# Substitutions in a minibinder against an ArsR-type protein

The target was an HTH arsR-type domain-containing protein from an unclassified Tessaracoccus.

Target sequence: MCPVKRHEIAFPPAANQLDVAAGLFRAMADPTRLLLMVALLRAELSVGELVERCGRPQSTVSRQLAVLRQAGLLTARRDGAHVHYRLTNIHVADMLTQALGHAEHLAGNLPHDHASE

Starting binder sequence: PIDLEFVYYEFFDGDEYADKDDFDEDDVMDLVATLAASLADDQDADFFNAADDLDPAEKLAALAEIFSDDEIEELLQMAEYMIEEYKKAKKKQ

Structure prediction before any mutation:
Amino acid sequence: MCPVKRHEIAFPPAANQLDVAAGLFRAMADPTRLLLMVALLRAELSVGELVERCGRPQSTVSRQLAVLRQAGLLTARRDGAHVHYRLTNIHVADMLTQALGHAEHLAGNLPHDHASE
Amino acid sequence: PIDLEFVYYEFFDGDEYADKDDFDEDDVMDLVATLAASLADDQDADFFNAADDLDPAEKLAALAEIFSDDEIEELLQMAEYMIEEYKKAKKKQ
Repeated sequence: MCPVKRHEIAFPPAANQLDVAAGLFRAMADPTRLLLMVALLRAELSVGELVERCGRPQSTVSRQLAVLRQAGLLTARRDGAHVHYRLTNIHVADMLTQALGHAEHLAGNLPHDHASE
Repeated sequence: PIDLEFVYYEFFDGDEYADKDDFDEDDVMDLVATLAASLADDQDADFFNAADDLDPAEKLAALAEIFSDDEIEELLQMAEYMIEEYKKAKKKQ
């Protein structure tokens, strides 16, 4: 099991910290946006590469990238006529990874009694 | 402020539009939705979650819950201008 580092968070936290965090979660709360972020965990990718990997219409990918970029979850750079995306930093990548890891745990929390085999 | 040149490449960068001769109301409203995503804050994420399921009139109605009529008119004008610039650029190639 990978160790999990935790920041010490004051109680109560600053009110603007809660608002900002809620906004990040709202921007992440979509399976297509999560899929795009997962594709970016290991590589900086262009719009065309994201369309290919995610199997979504280009207009959908472009719109969802704009949502994630506006929320600060992605950064982008222009390379001529191409736009390349990456997750903003390691904290975004860690947040995504922890959320998906816990989701996998919850999805696998069904009974797995296979001992009769 | 919105970076129109960046949104232009974000929307058109890829193969889906490279062979497209005509742009219809669906294409215009798809671009409007992408422009709106570059302006909207996090409270408006529900629109952008559902936009693929909406026809142009439904998209417009949903945007009217987020933006004023004047802002929507500006988004429409931006989208139509950007489509015309893309068509011109394709003809030069």

All structures and binding outcomes described here were predicted by computation, and none was measured in an assay.

## D30N

The binder substitution D30N left predicted binding unchanged. In the binder's second helix, D30 had packed against target S59 and hydrogen-bonded to it. Asparagine, similar in shape but uncharged, kept only the packing, which suggested that the bond contributed little. The starting design remained the incumbent, the best design so far.

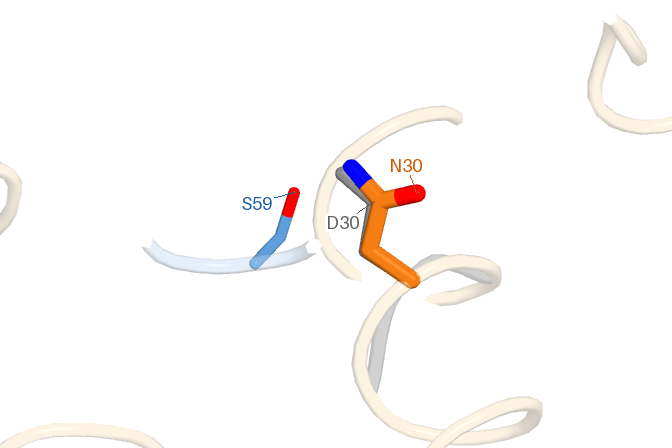
D30N beside target S59, with the old side chain in gray, the new one in orange and target residues in blue. In every panel, a dashed line is a polar contact in that particular model; the text follows the consensus of the predictions, so the two can differ.

## E16Q and S38L

Together, E16Q and S38L made no appreciable difference to predicted binding and were not kept. At binder loop position 16, glutamine preserved the contacts with target Q58 and added a hydrogen bond to the backbone of target S59. In the second helix, leucine exchanged serine's hydrogen bond to target R69 for contacts with A66 and Q70. Gains and losses may have offset each other.

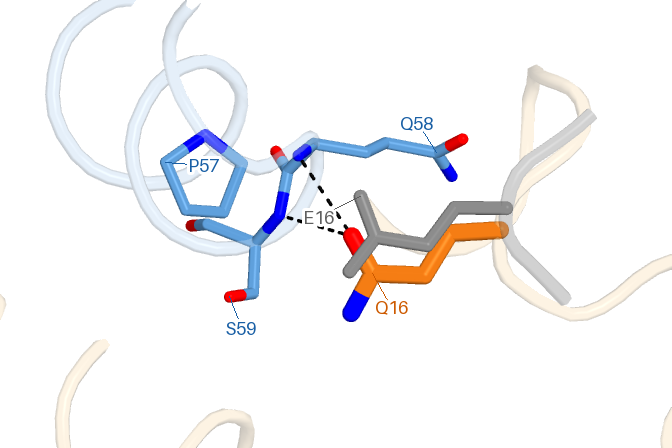
E16Q with target P57, Q58 and S59.

## G14A

G14A was predicted to weaken binding and was discarded. Alanine packed against target Q58, which the binder's glycine had only grazed, but neighboring binder D15 lost its backbone hydrogen bond to Q58. Glycine permits backbone angles that are unfavorable for other residues, and this loop may have relied on them.

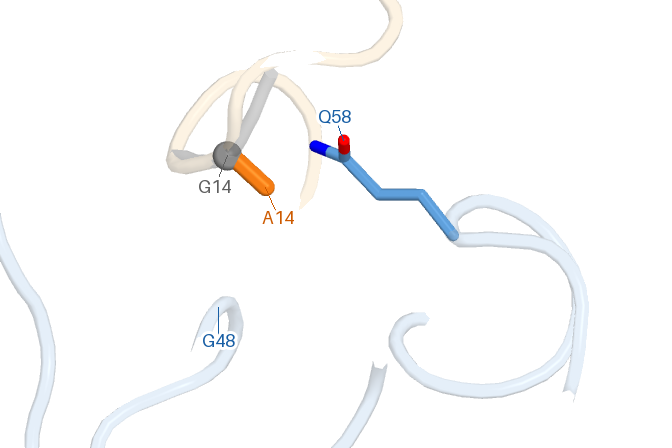
G14A with target G48 and Q58.

## F12L and A37L

The variant combining F12L and A37L was predicted to bind far worse and was dropped. Binder F12, in the first helix, had made only marginal contact with target Q58, while binder A37, in the second, had rested against target A66. The variant could not be placed reliably on the target. Crowding at position 37 or a disturbed fold around position 12 was plausible, but neither substitution was tested alone.

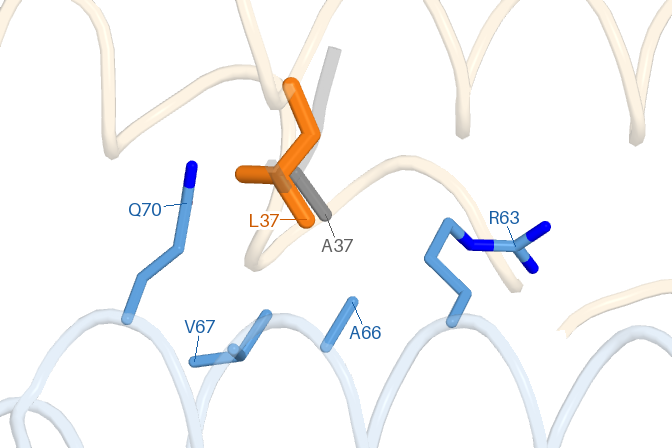
A37L with target R63, A66, V67 and Q70.

## D52P

D52P reduced predicted binding, so the incumbent stood. In a binder loop, D52 had hydrogen-bonded to target T60 and formed a salt bridge with target R63. Proline merely packed against R63, and binder A37 lost contact with target A66. Either the missing polar contacts or proline's constraint on the backbone could have been responsible.

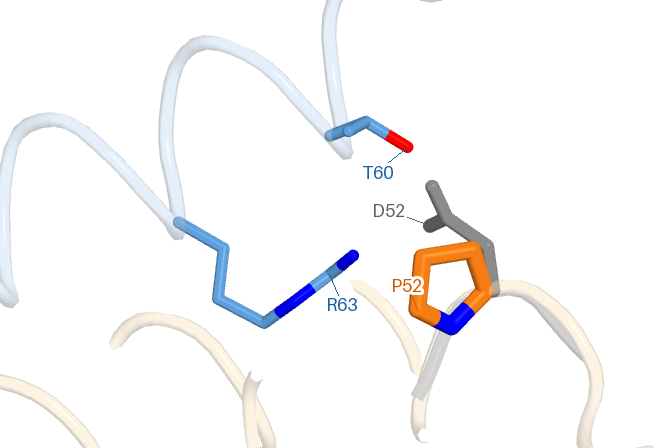
D52P with target T60 and R63.

## F6L

F6L was predicted to improve binding, and this variant became the incumbent. From the binder's first helix, leucine packed against the same target residues as phenylalanine had: R69, A76 and V83. The only other change was that binder D13 lost its packing against target V47. The contacts therefore did not explain the gain, although a smaller, more flexible hydrophobic side chain may have fitted the patch more comfortably.

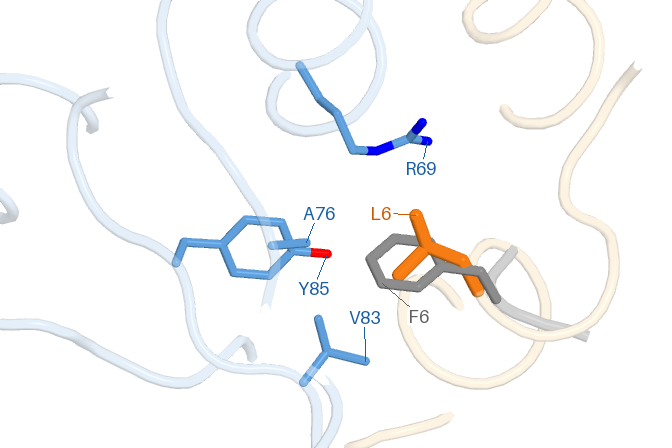
F6L with target R69, A76, V83 and Y85.

## T34V

Predicted binding was unchanged by T34V, which was not retained. In the binder's second helix, valine kept threonine's packing against target R63 and also touched S62. The two side chains are nearly the same shape, so the hydroxyl appeared dispensable.

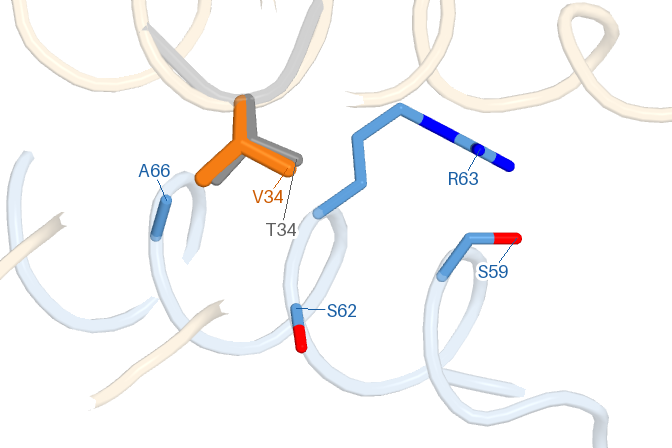
T34V with target S59, S62, R63 and A66.

## Q43E

Q43E was predicted neither to strengthen nor to weaken binding, and the incumbent stayed. This binder loop position lay at the fringe of target R26 with either side chain. The new negative charge formed no salt bridge, so mere proximity to an arginine seemed to offer little.

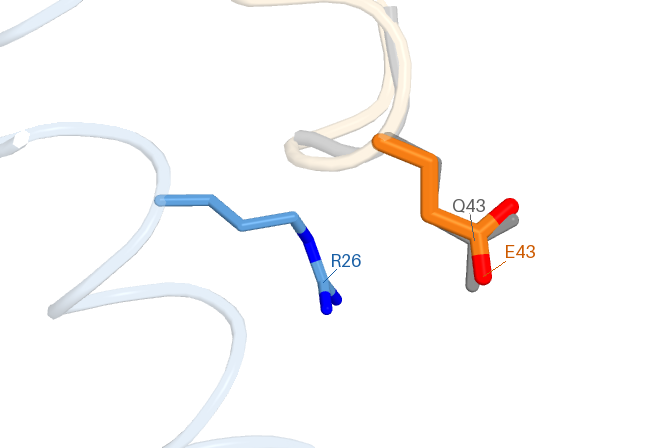
Q43E near target R26.

## F11L

F11L was predicted to impair binding severely and was rejected. At this position in the binder's first helix, leucine kept the backbone hydrogen bond to target Q58 but lost phenylalanine's packing against S59. Binder Y17 also lost contact with Q58, and new contacts from binder E16 and Q43 did not compensate. The aromatic ring probably both covered S59 and supported the adjoining loop.

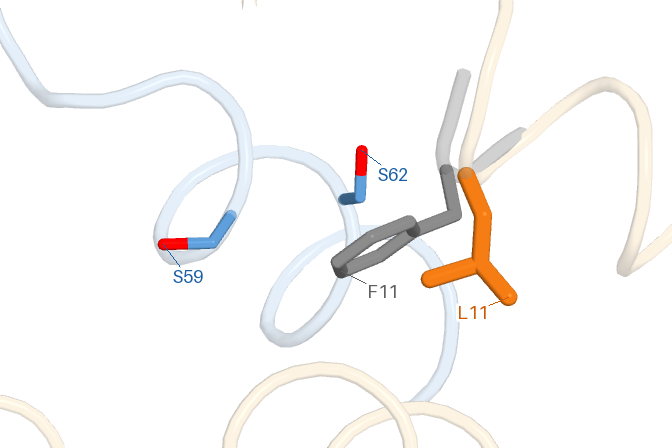
F11L with target S59 and S62.

## E16R

With E16R, the binder was far less likely to bind, by the model, and the variant was set aside. Arginine still packed against target Q58 but lost glutamate's hydrogen bonding to it. Binder D15 also lost its bond to Q58, as did binder D13 to the backbone of target V83. A long, positive side chain may have unsettled this loop, particularly against an arginine-rich target surface.

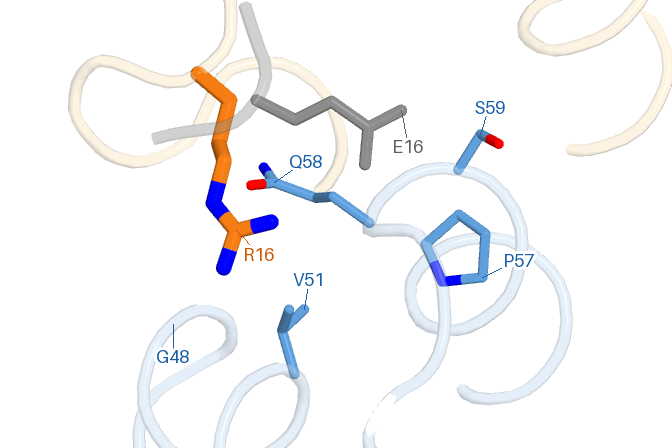
E16R with target G48, V51, P57, Q58 and S59.

## D13G and L39A

The pair D13G and L39A was predicted to strengthen binding, and both were carried forward in a new incumbent. At the end of the binder's first helix, D13 had hydrogen-bonded to target Q58, H82 and the backbone of V83, whereas glycine only brushed Q58. In the second helix, L39 had scarcely reached target Q70, and alanine made no consistent contact. These losses did not account for the gain. Glycine may have eased the turn out of the helix, but the credit could not be assigned to either substitution.

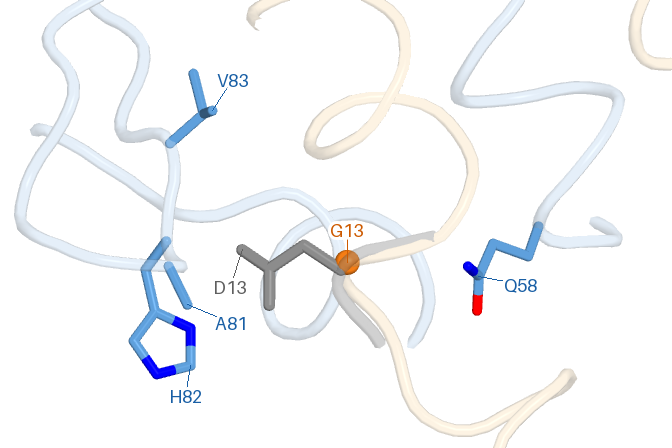
D13G with target Q58, A81, H82 and V83.

## A51F

A51F produced no clear change in predicted binding and was not adopted. In the binder loop, phenylalanine packed against target R63 just as alanine had. Nearby, binder A45 gained contacts with target R26 and A27, while binder D42 lost its salt bridge to R26. The added bulk apparently rearranged contacts without net benefit.

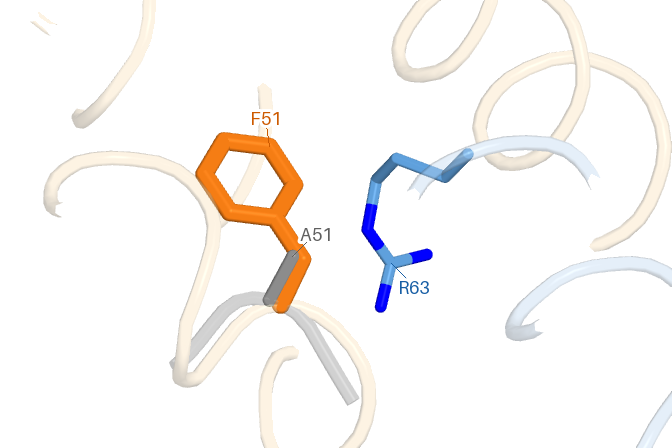
A51F beside target R63.

## E16R and Q43G

Combining E16R with Q43G was predicted to weaken binding, and neither was kept. Binder R16 retained a backbone hydrogen bond to target Q58, but glutamate's bond to the Q58 backbone and its packing against P57 disappeared. Binder Y17 also lost Q58. Position 43 remained peripheral to target R26, so arginine was the likelier cause, given its earlier result alone.

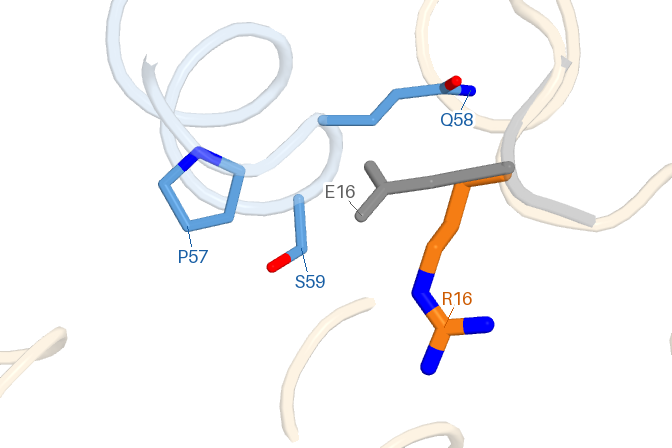
E16R with target P57, Q58 and S59.

## Y9F and E16T

The variant with Y9F and E16T was predicted to bind about as well as the incumbent, which stayed in place. In the binder's first helix, removing the tyrosine hydroxyl preserved packing against target A81 but not R78. Binder T16 lost contact with target P57 and hydrogen-bonded to the side chain of Q58 instead of its backbone, perhaps an adequate replacement.

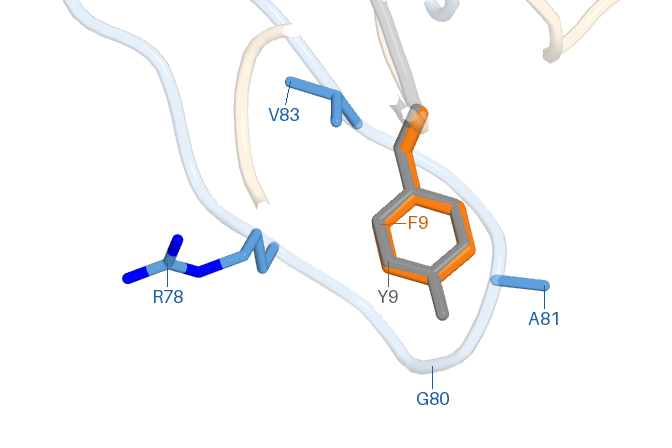
Y9F with target R78, G80, A81 and V83.

## D42P

Predicted binding was improved by D42P, which gave the next incumbent. In the loop after the binder's second helix, proline gave up a salt bridge to target R26, kept the packing against G23 and added A71. Binder D30, A40 and Q43 gained hydrogen bonds to target S59, Q70 and D19, respectively, although binder A51 and D52 lost contacts with target R63 and T60. Proline's rigid, nonpolar ring may have suited the small target residues and held the loop in a favorable shape.

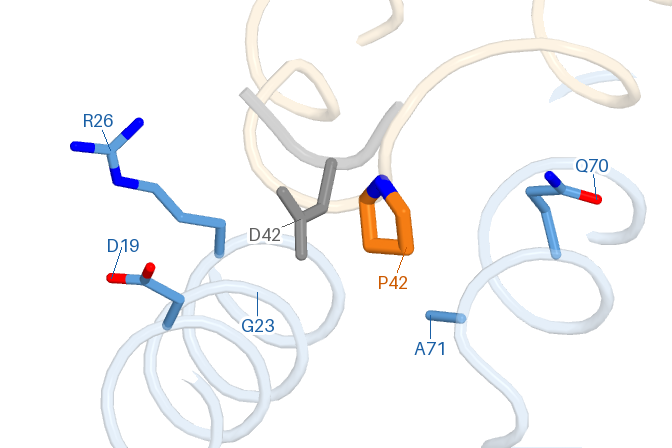
D42P with target D19, G23, R26, Q70 and A71.

## F48M

F48M was predicted to impair binding and was not carried forward. In the binder loop, methionine reproduced phenylalanine's packing against target R63 and V67 and its backbone hydrogen bonds. However, binder A45 lost target A27, and binder A50 lost target D30 and T32, even as binder A51 and D52 regained contacts. A flexible chain may have anchored the loop less well than a flat ring.

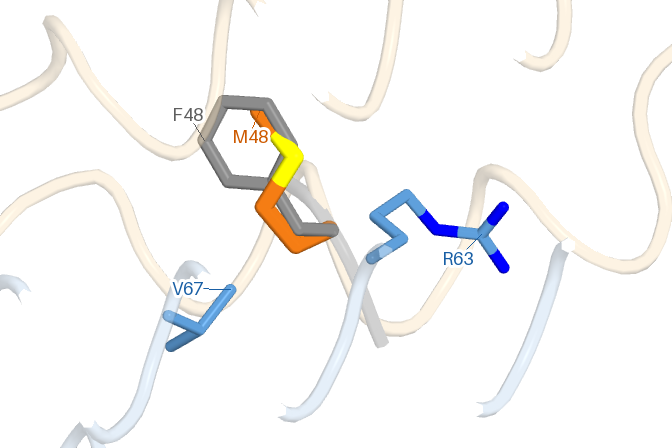
F48M with target R63 and V67.

## Y9W

Y9W left predicted binding essentially as it was, and tyrosine was retained. Like phenylalanine before it, tryptophan at this binder position packed against target A81 but not R78. The site appeared to accept aromatic rings of different sizes without needing the R78 contact.

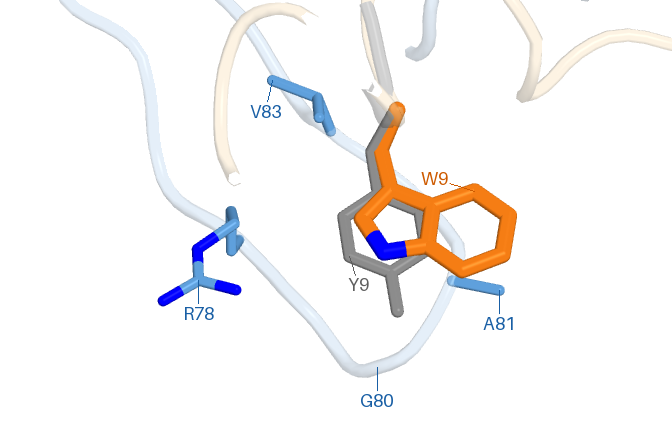
Y9W with target R78, G80, A81 and V83.

## A45E

The A45E variant was predicted to bind worse, so alanine stayed. Glutamate in the binder loop formed a salt bridge with target R26 but lost alanine's packing against A27. Binder P42 also lost target G23 and A71, and binder A40 lost its bond to target Q70. The larger, charged side chain seemed to gain its salt bridge at the expense of the loop's close fit.

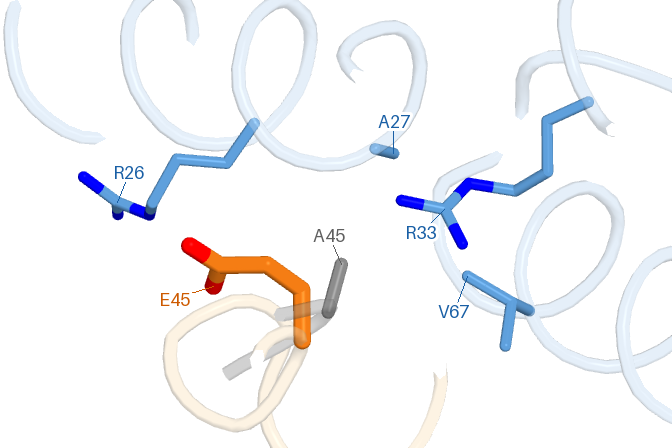
A45E with target R26, A27, R33 and V67.

## E16S

E16S had no evident effect on predicted binding and did not displace the incumbent. Like threonine, the binder's serine kept the packing and backbone hydrogen bond with target Q58 and bonded to its side chain. A negative charge thus appeared unnecessary here.

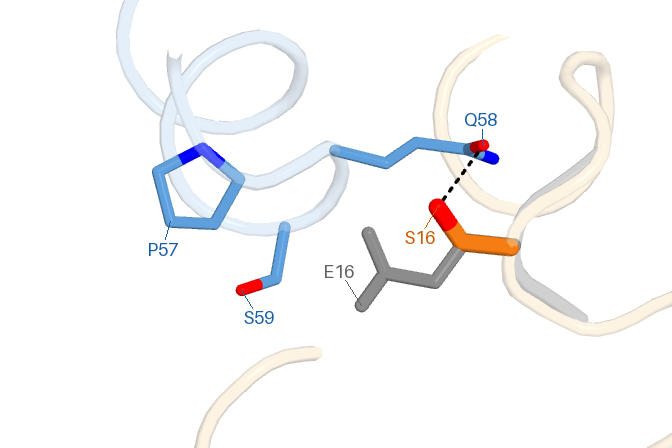
E16S with target P57, Q58 and S59.

## The final design and the target's preferences

The best design overall carried F6L, D13G, L39A and D42P. It was predicted to bind far better than the starting design, with a confidently modelled interface.

Final binder sequence: PIDLELVYYEFFGGDEYADKDDFDEDDVMDLVATLAASAADPQDADFFNAADDLDPAEKLAALAEIFSDDEIEELLQMAEYMIEEYKKAKKKQ

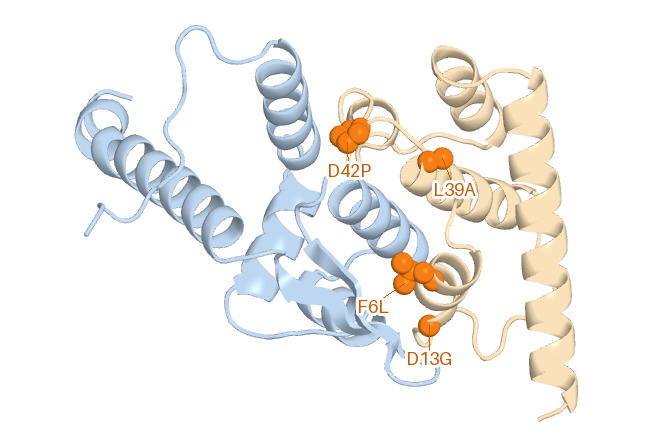
The final complex, with the target in pale blue, the binder in pale orange and side chains that differ from the start as orange spheres.

Along the binder's first helix, the predictions favored leucine over phenylalanine at position 6, against target R69, A76 and V83, but strongly favored phenylalanine over leucine at 11, against target S59. Each aromatic residue tried at position 9 served. Binder E5 and E10 formed salt bridges with target R78 and R69 in the final model, although their importance was untested.

Around target Q58, the predictions favored glycine at binder position 14 and an acidic or neutral polar residue at 16. Glycine at 13 and alanine at 39 were favored as a pair. In the loop after the second helix, the preferences were proline at 42 against target G23 and A71, a small alanine at 45 against target R26 and A27, and phenylalanine at 48 against target R63 and V67.

Besides F11L, the substitutions to avoid were G14A, E16R, A45E, F48M, D52P and the pair F12L and A37L. Overall, the modelled target seemed to reward close fit and a suitable loop shape more than additional salt bridges.